Editing a nanobody against a HicB family antitoxin

The surface this nanobody covers combines the edge of a small β-sheet, an adjoining loop and one face of a helix rich in acidic side chains. It belongs to a type II toxin-antitoxin system HicB family antitoxin from Actinomycetota.

Target sequence: MFDVVIVAESEGGYSVFVPELPSVATQGETIEEARTNAQEAIEGYLEVMHEDGLPIPSVHRDRVAVHAA

Starting nanobody: QVQLQESGGGLVQPGGSLRLSCAASGSSSIPNLMGWYRQPPGKQREWVATINIFGVPDYADSVKGRFAISRDNAKNTVYLQMNDLKPEDTAVYYCNALLLRDRSWGQGTQVTVSS

All structures here are models, and whether an edit helps or hurts binding is a computed prediction that no measurement has checked. Numbering runs sequentially along each chain and follows no antibody scheme.

At the start, the nanobody's CDR2 lies against the target's strands, around F17 and A25 to Q27, while CDR3 follows the target's helix from N37 to D52. Every edit is in the nanobody, and each mutant is compared with the parent sequence, the best design up to that point.

With I53V in CDR2, the modelled interaction gets much weaker. The isoleucine rests against the target's A25, T26 and Q27, whereas valine, one carbon shorter, only grazes A25. The nanobody's L33, N52 and F54 also lose packing, which suggests that in this setting the shorter side chain unsettles the fit around it.

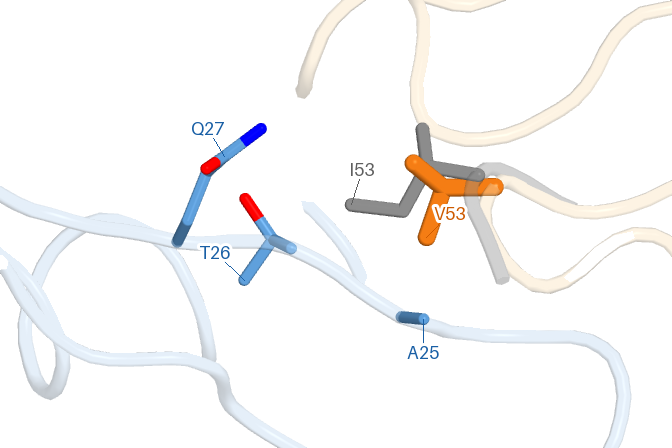
The I53V edit beside target A25, T26 and Q27, with the old side chain gray, the new one orange and target residues blue. Here and below, any dashes link polar atoms that lie close in one sampled model; the text counts only contacts that most of the models share.

L33R in CDR1 and L100G in CDR3 together leave predicted binding about the same, and the parent sequence stays. Arginine keeps the leucine's contact with target Y45 and turns packing against S23 into a hydrogen bond. Glycine gives up packing on the helix at N37, E40 and A41, though the nanobody's L98 now reaches target G44. The gains and losses may cancel, or may all be small.

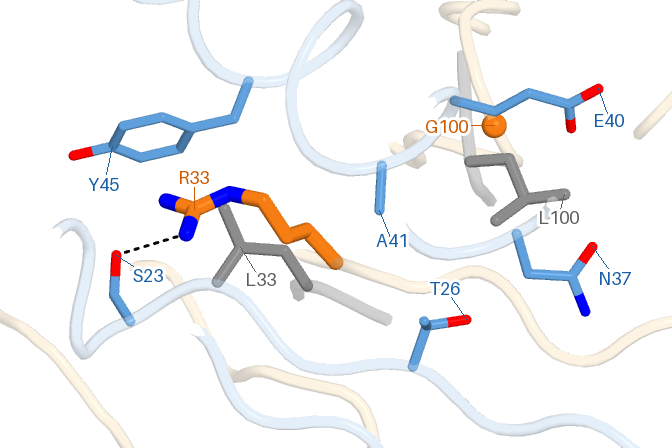
L33R and L100G with target S23, Y45, N37, E40 and A41.

The CDR1 pair S29R and N32D is computed to be favorable. The serine has no steady contact and the asparagine only brushes the target, but both replacements hydrogen-bond to target T26, and the aspartate also packs against it. This probably gives CDR1 a foothold on the strand, although the credit cannot be divided between the edits. The mutant becomes the parent sequence.

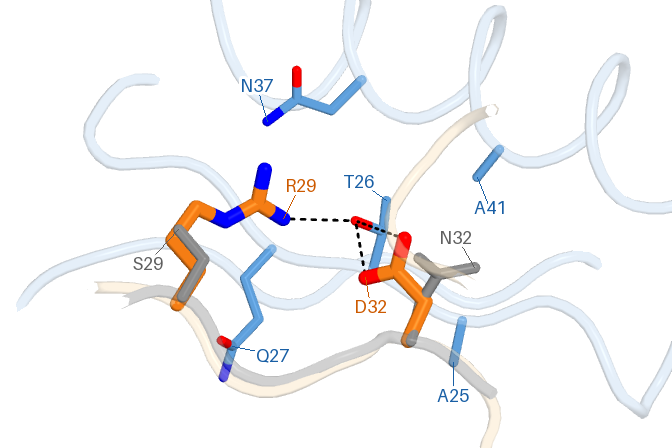
S29R and N32D near target T26, N37 and A41.

L100G alone makes no appreciable difference to the modelled interaction and is not kept. Packing on target N37, E40 and A41 again fades to a light touch, while the nanobody's L98 picks up G44. The leucine at position 100 seems to add little despite its contacts, perhaps because this stretch of helix is largely polar.

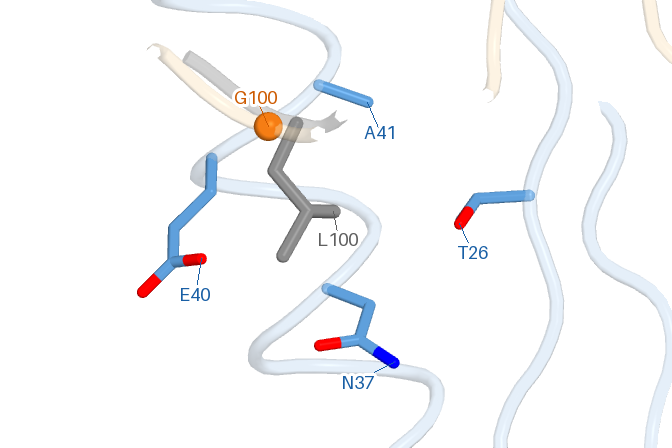
L100G beside target N37, E40 and A41.

Combining I30V, D58S, L100V and R101L is computed to be strongly unfavorable. The mutant cannot be placed on the target reliably, so its contacts are unknown. In the parent sequence I30 and D58 hardly meet the target and L100 lies on the helix, while R101 forms salt bridges with target E43 and E47. Losing that charge is a plausible cause, but these edits are not separated.

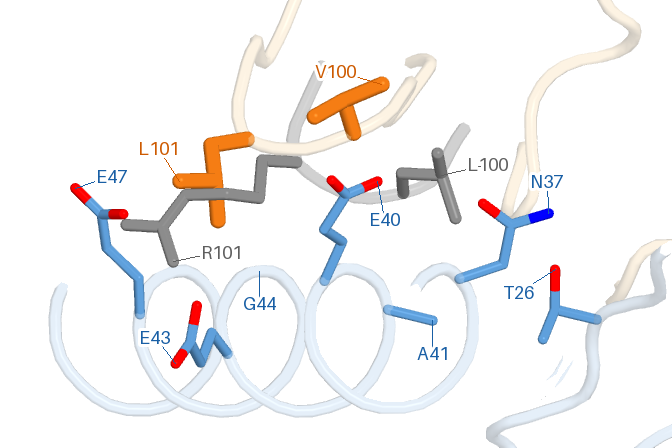
L100V and R101L by the target helix at N37, E40, E43 and E47.

With I30L, L33R, I53V and L100G together, the modelled interaction gets stronger, and all four pass into the parent sequence. Position 30 still only skims target Q27, and G100 only skims the helix. R33 hydrogen-bonds to the backbone of target S23 and lies against Y45. Elsewhere, the nanobody's R29 reaches target N37, N52 bonds to the S23 backbone and F54 meets Q27, while D32 loses its packing on T26.

This time V53 keeps the packing on target A25, T26 and Q27 that it lost as a lone edit, so its effect appears to depend on the surrounding residues. The gain belongs to the combination.

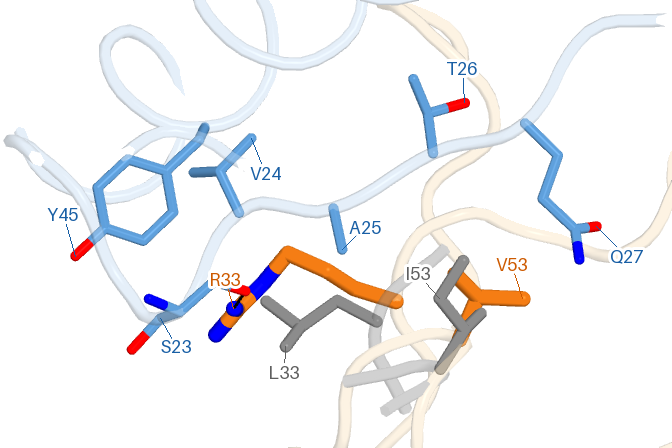
L33R and I53V along target S23 to Q27, with Y45.

R29S with F54Y makes the modelled interaction much weaker. Serine loses the arginine's hydrogen bond to target T26 and its packing on N37. Tyrosine stays on F17 and A25 and forms hydrogen bonds to S15 and the T26 backbone. These new bonds apparently cannot offset what is lost, though either edit could contribute to the decline.

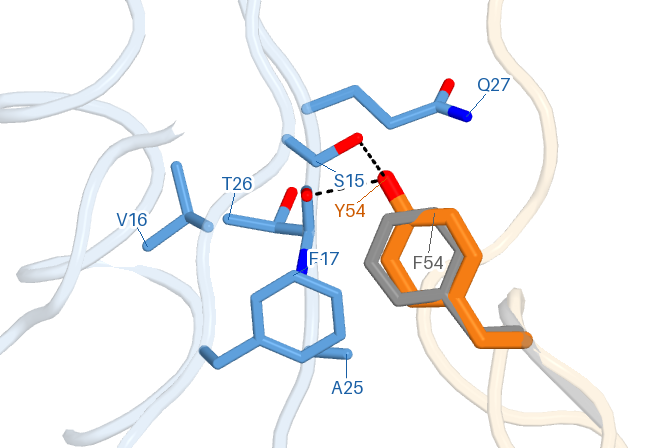
F54Y with target S15, F17, A25 and T26.

Pairing N52L with F54Y is computed to be unfavorable. Leucine packs on target S23 and A25 as the asparagine does, but its side chain cannot hydrogen-bond, and the link to the S23 backbone disappears. Tyrosine again bonds to target S15. The loop's backbone may need a polar partner, or the tyrosine may be a poor fit.

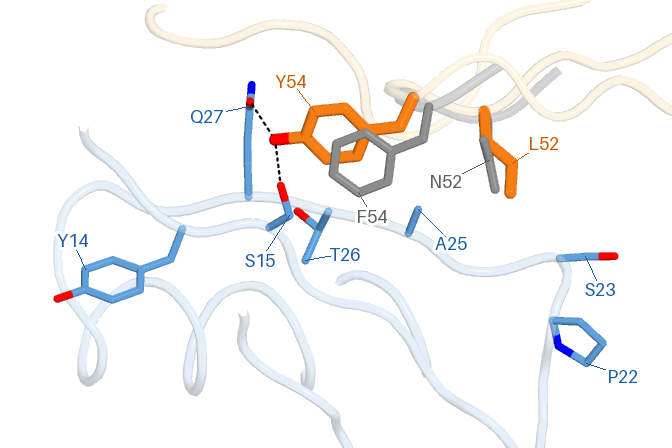
N52L and F54Y near target S15, S23, A25 and Q27.

For R29Q with G100E, predicted binding falls sharply. Glutamine loses the bond to target T26 and only brushes N37. Glutamate packs against target E40, bringing like charges close together. Repulsion from the acidic helix and the loss of the arginine are both reasonable explanations.

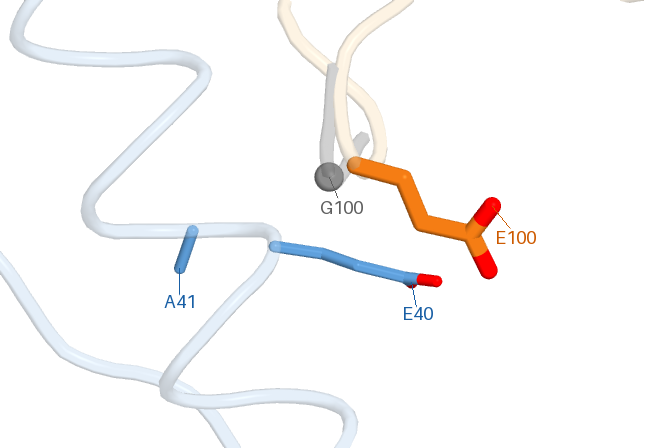
G100E beside target E40 and A41.

R29Y on its own makes the modelled interaction weaker. Tyrosine finds a hydrogen bond to target E33 but gives up T26 and N37. This lone edit shows that the arginine contributes, probably because its long, positive side chain can span strand and helix on an acidic target.

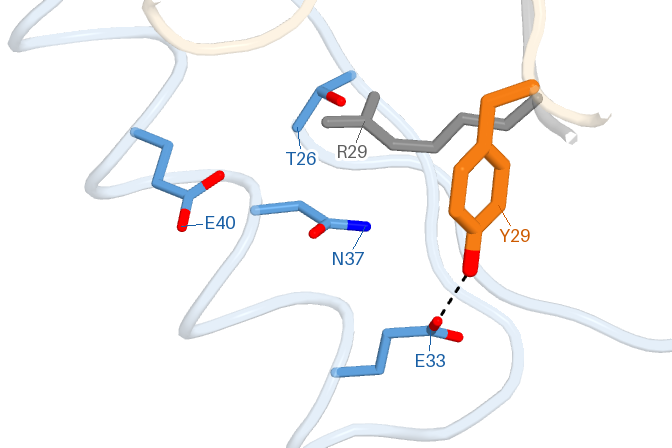
R29Y among target T26, E33, N37 and E40.

F54L on its own makes the modelled interaction stronger and joins the parent sequence. Leucine keeps the packing on target S15 and A25 but lets go of F17 and Q27. Meanwhile the nanobody's D32 regains its packing on target T26, and D58 forms a hydrogen bond to S23. The smaller side chain may let the neighboring residues settle closer, so a residue with fewer contacts of its own can still improve the whole.

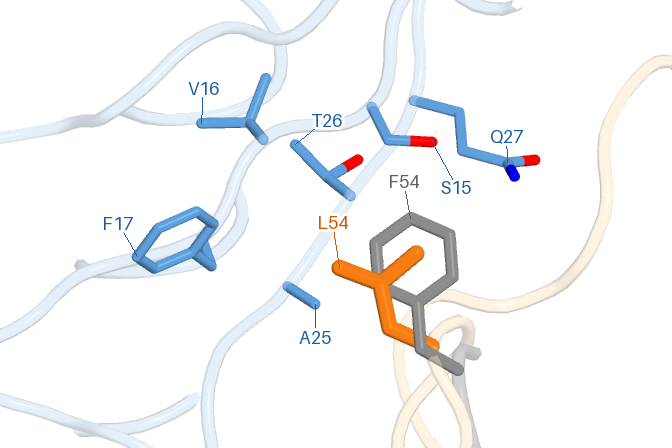
F54L with target S15, F17, A25 and Q27.

Restoring two starting residues through D32N and R33L is computed to be highly unfavorable. Asparagine loses the bond to target T26, and leucine packs on S23 and Y45 without bonding to the S23 backbone. The nanobody's R29 also loses T26 and N37, and N52 loses its bond to S23. These polar contacts seem to support one another.

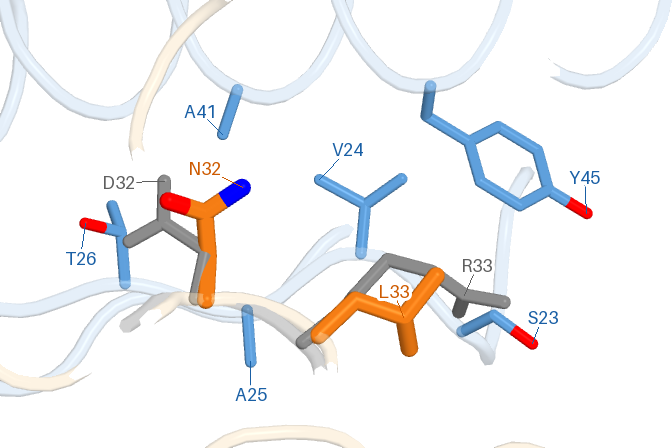
D32N and R33L near target S23, T26, A41 and Y45.

After R103W in CDR3, the modelled interaction gets far weaker. Tryptophan still packs on target V48, but the salt bridges to E51 and D52 are gone, as are some contacts made by the nanobody's N52, D58 and L98. The acidic end of the helix appears to need a positive partner, for which bulk is no substitute.

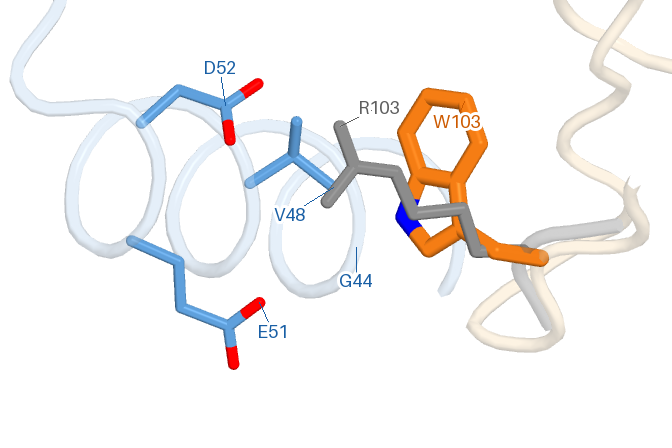
R103W beside target V48, E51 and D52.

L30N leaves the modelled interaction essentially unchanged, so the parent sequence keeps its leucine. Both side chains merely graze target Q27, which probably explains why swapping a hydrophobic residue for a polar one matters so little.

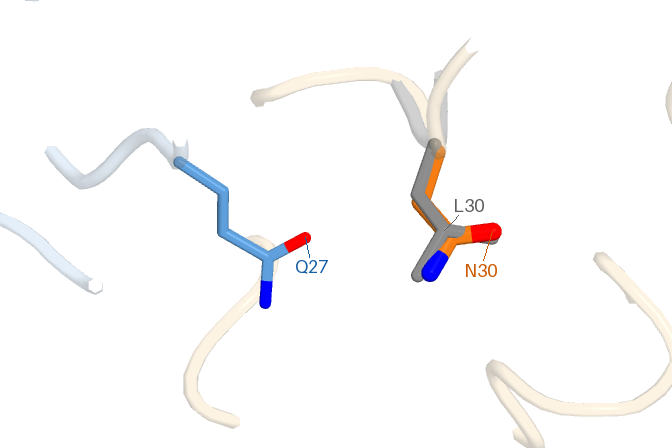
L30N next to target Q27.

D32N with L54I is computed to be very unfavorable. Isoleucine keeps target A25 but trades S15 for F17, and the nanobody's D58 loses its bond to S23. Asparagine packs on target A41 but loses T26, and R29 again comes away from T26 and N37. Since this happens in both D32N mutants, the aspartate's charge may help position the arginine, although the edit is not tested alone.

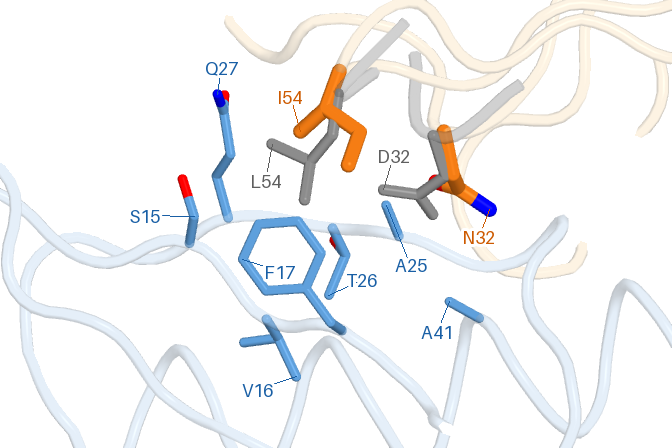
D32N and L54I with target S15, F17, A25, T26 and A41.

With R29V and N52S, predicted binding is much weaker. Valine makes no lasting contact with the target. Serine only brushes target S23 and A25 and lacks the asparagine's hydrogen bonds to the backbone of P22 and S23. Both replacements look too short to reach the old partners.

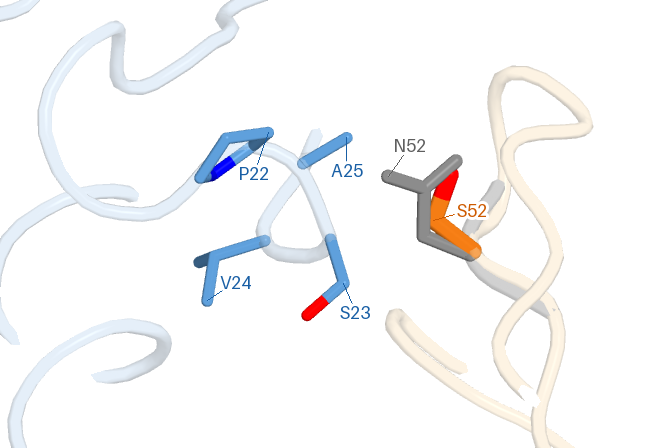
N52S beside target P22, S23 and A25.

The combination of R29E, L30T, R33A and N52R is also computed to be strongly unfavorable. No dependable bound arrangement emerges, so new contacts cannot be described. The edits replace residues that bond to target T26 and the P22 and S23 backbone, and they reverse the charge at position 29. Any of these changes could be responsible.

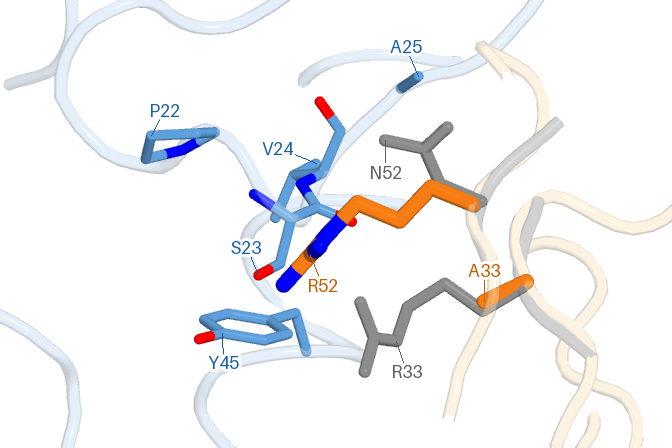
R33A and N52R near target P22, S23 and Y45, with the mutant laid onto the pose of the parent sequence.

The best design overall is the parent sequence that follows F54L, carrying S29R, I30L, N32D, L33R, I53V, F54L and L100G. Its modelled interaction is much stronger than that of the starting nanobody, and its interface is predicted with confidence.

Final nanobody: QVQLQESGGGLVQPGGSLRLSCAASGSSRLPDRMGWYRQPPGKQREWVATINVLGVPDYADSVKGRFAISRDNAKNTVYLQMNDLKPEDTAVYYCNALLGRDRSWGQGTQVTVSS

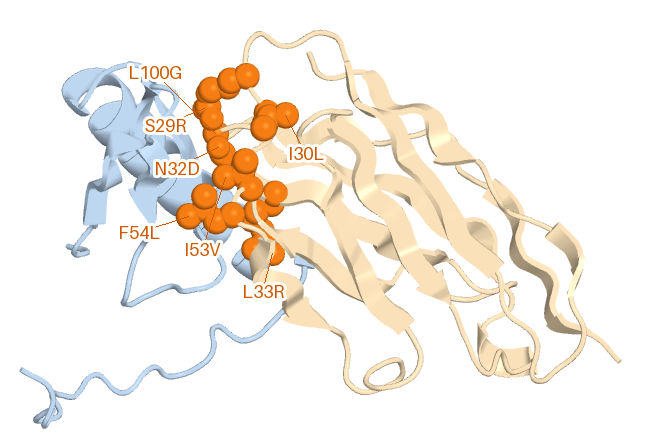
The whole final complex, with the target pale blue, the nanobody pale orange and side chains that differ from the start as orange spheres.

Along the target's strand and loop, the predictions favor polar side chains with the right reach: the nanobody's R29 and D32 at target T26, and its R33, N52 and D58 around P22 and S23. Beside them, moderate hydrophobic residues suit the sheet. Leucine at nanobody position 54 outperforms phenylalanine, while valine at 53 is accepted only alongside other edits.

On the target's helix, the predictions favor positive charge, most clearly R103 facing E51 and D52 and, with less direct evidence, R101 facing E43 and E47. The nanobody's L98 covers target G44 and V48, and its framework Y37 and W47 meet target D52 and L54, though none of those three nanobody positions is varied.

Nanobody position 30 tolerates leucine or asparagine, and position 100 leucine or glycine. The predictions argue against replacing R29 or R103 and, from combined edits only, against neutralizing D32, replacing N52, putting tyrosine at 54 or placing an acidic side chain next to target E40.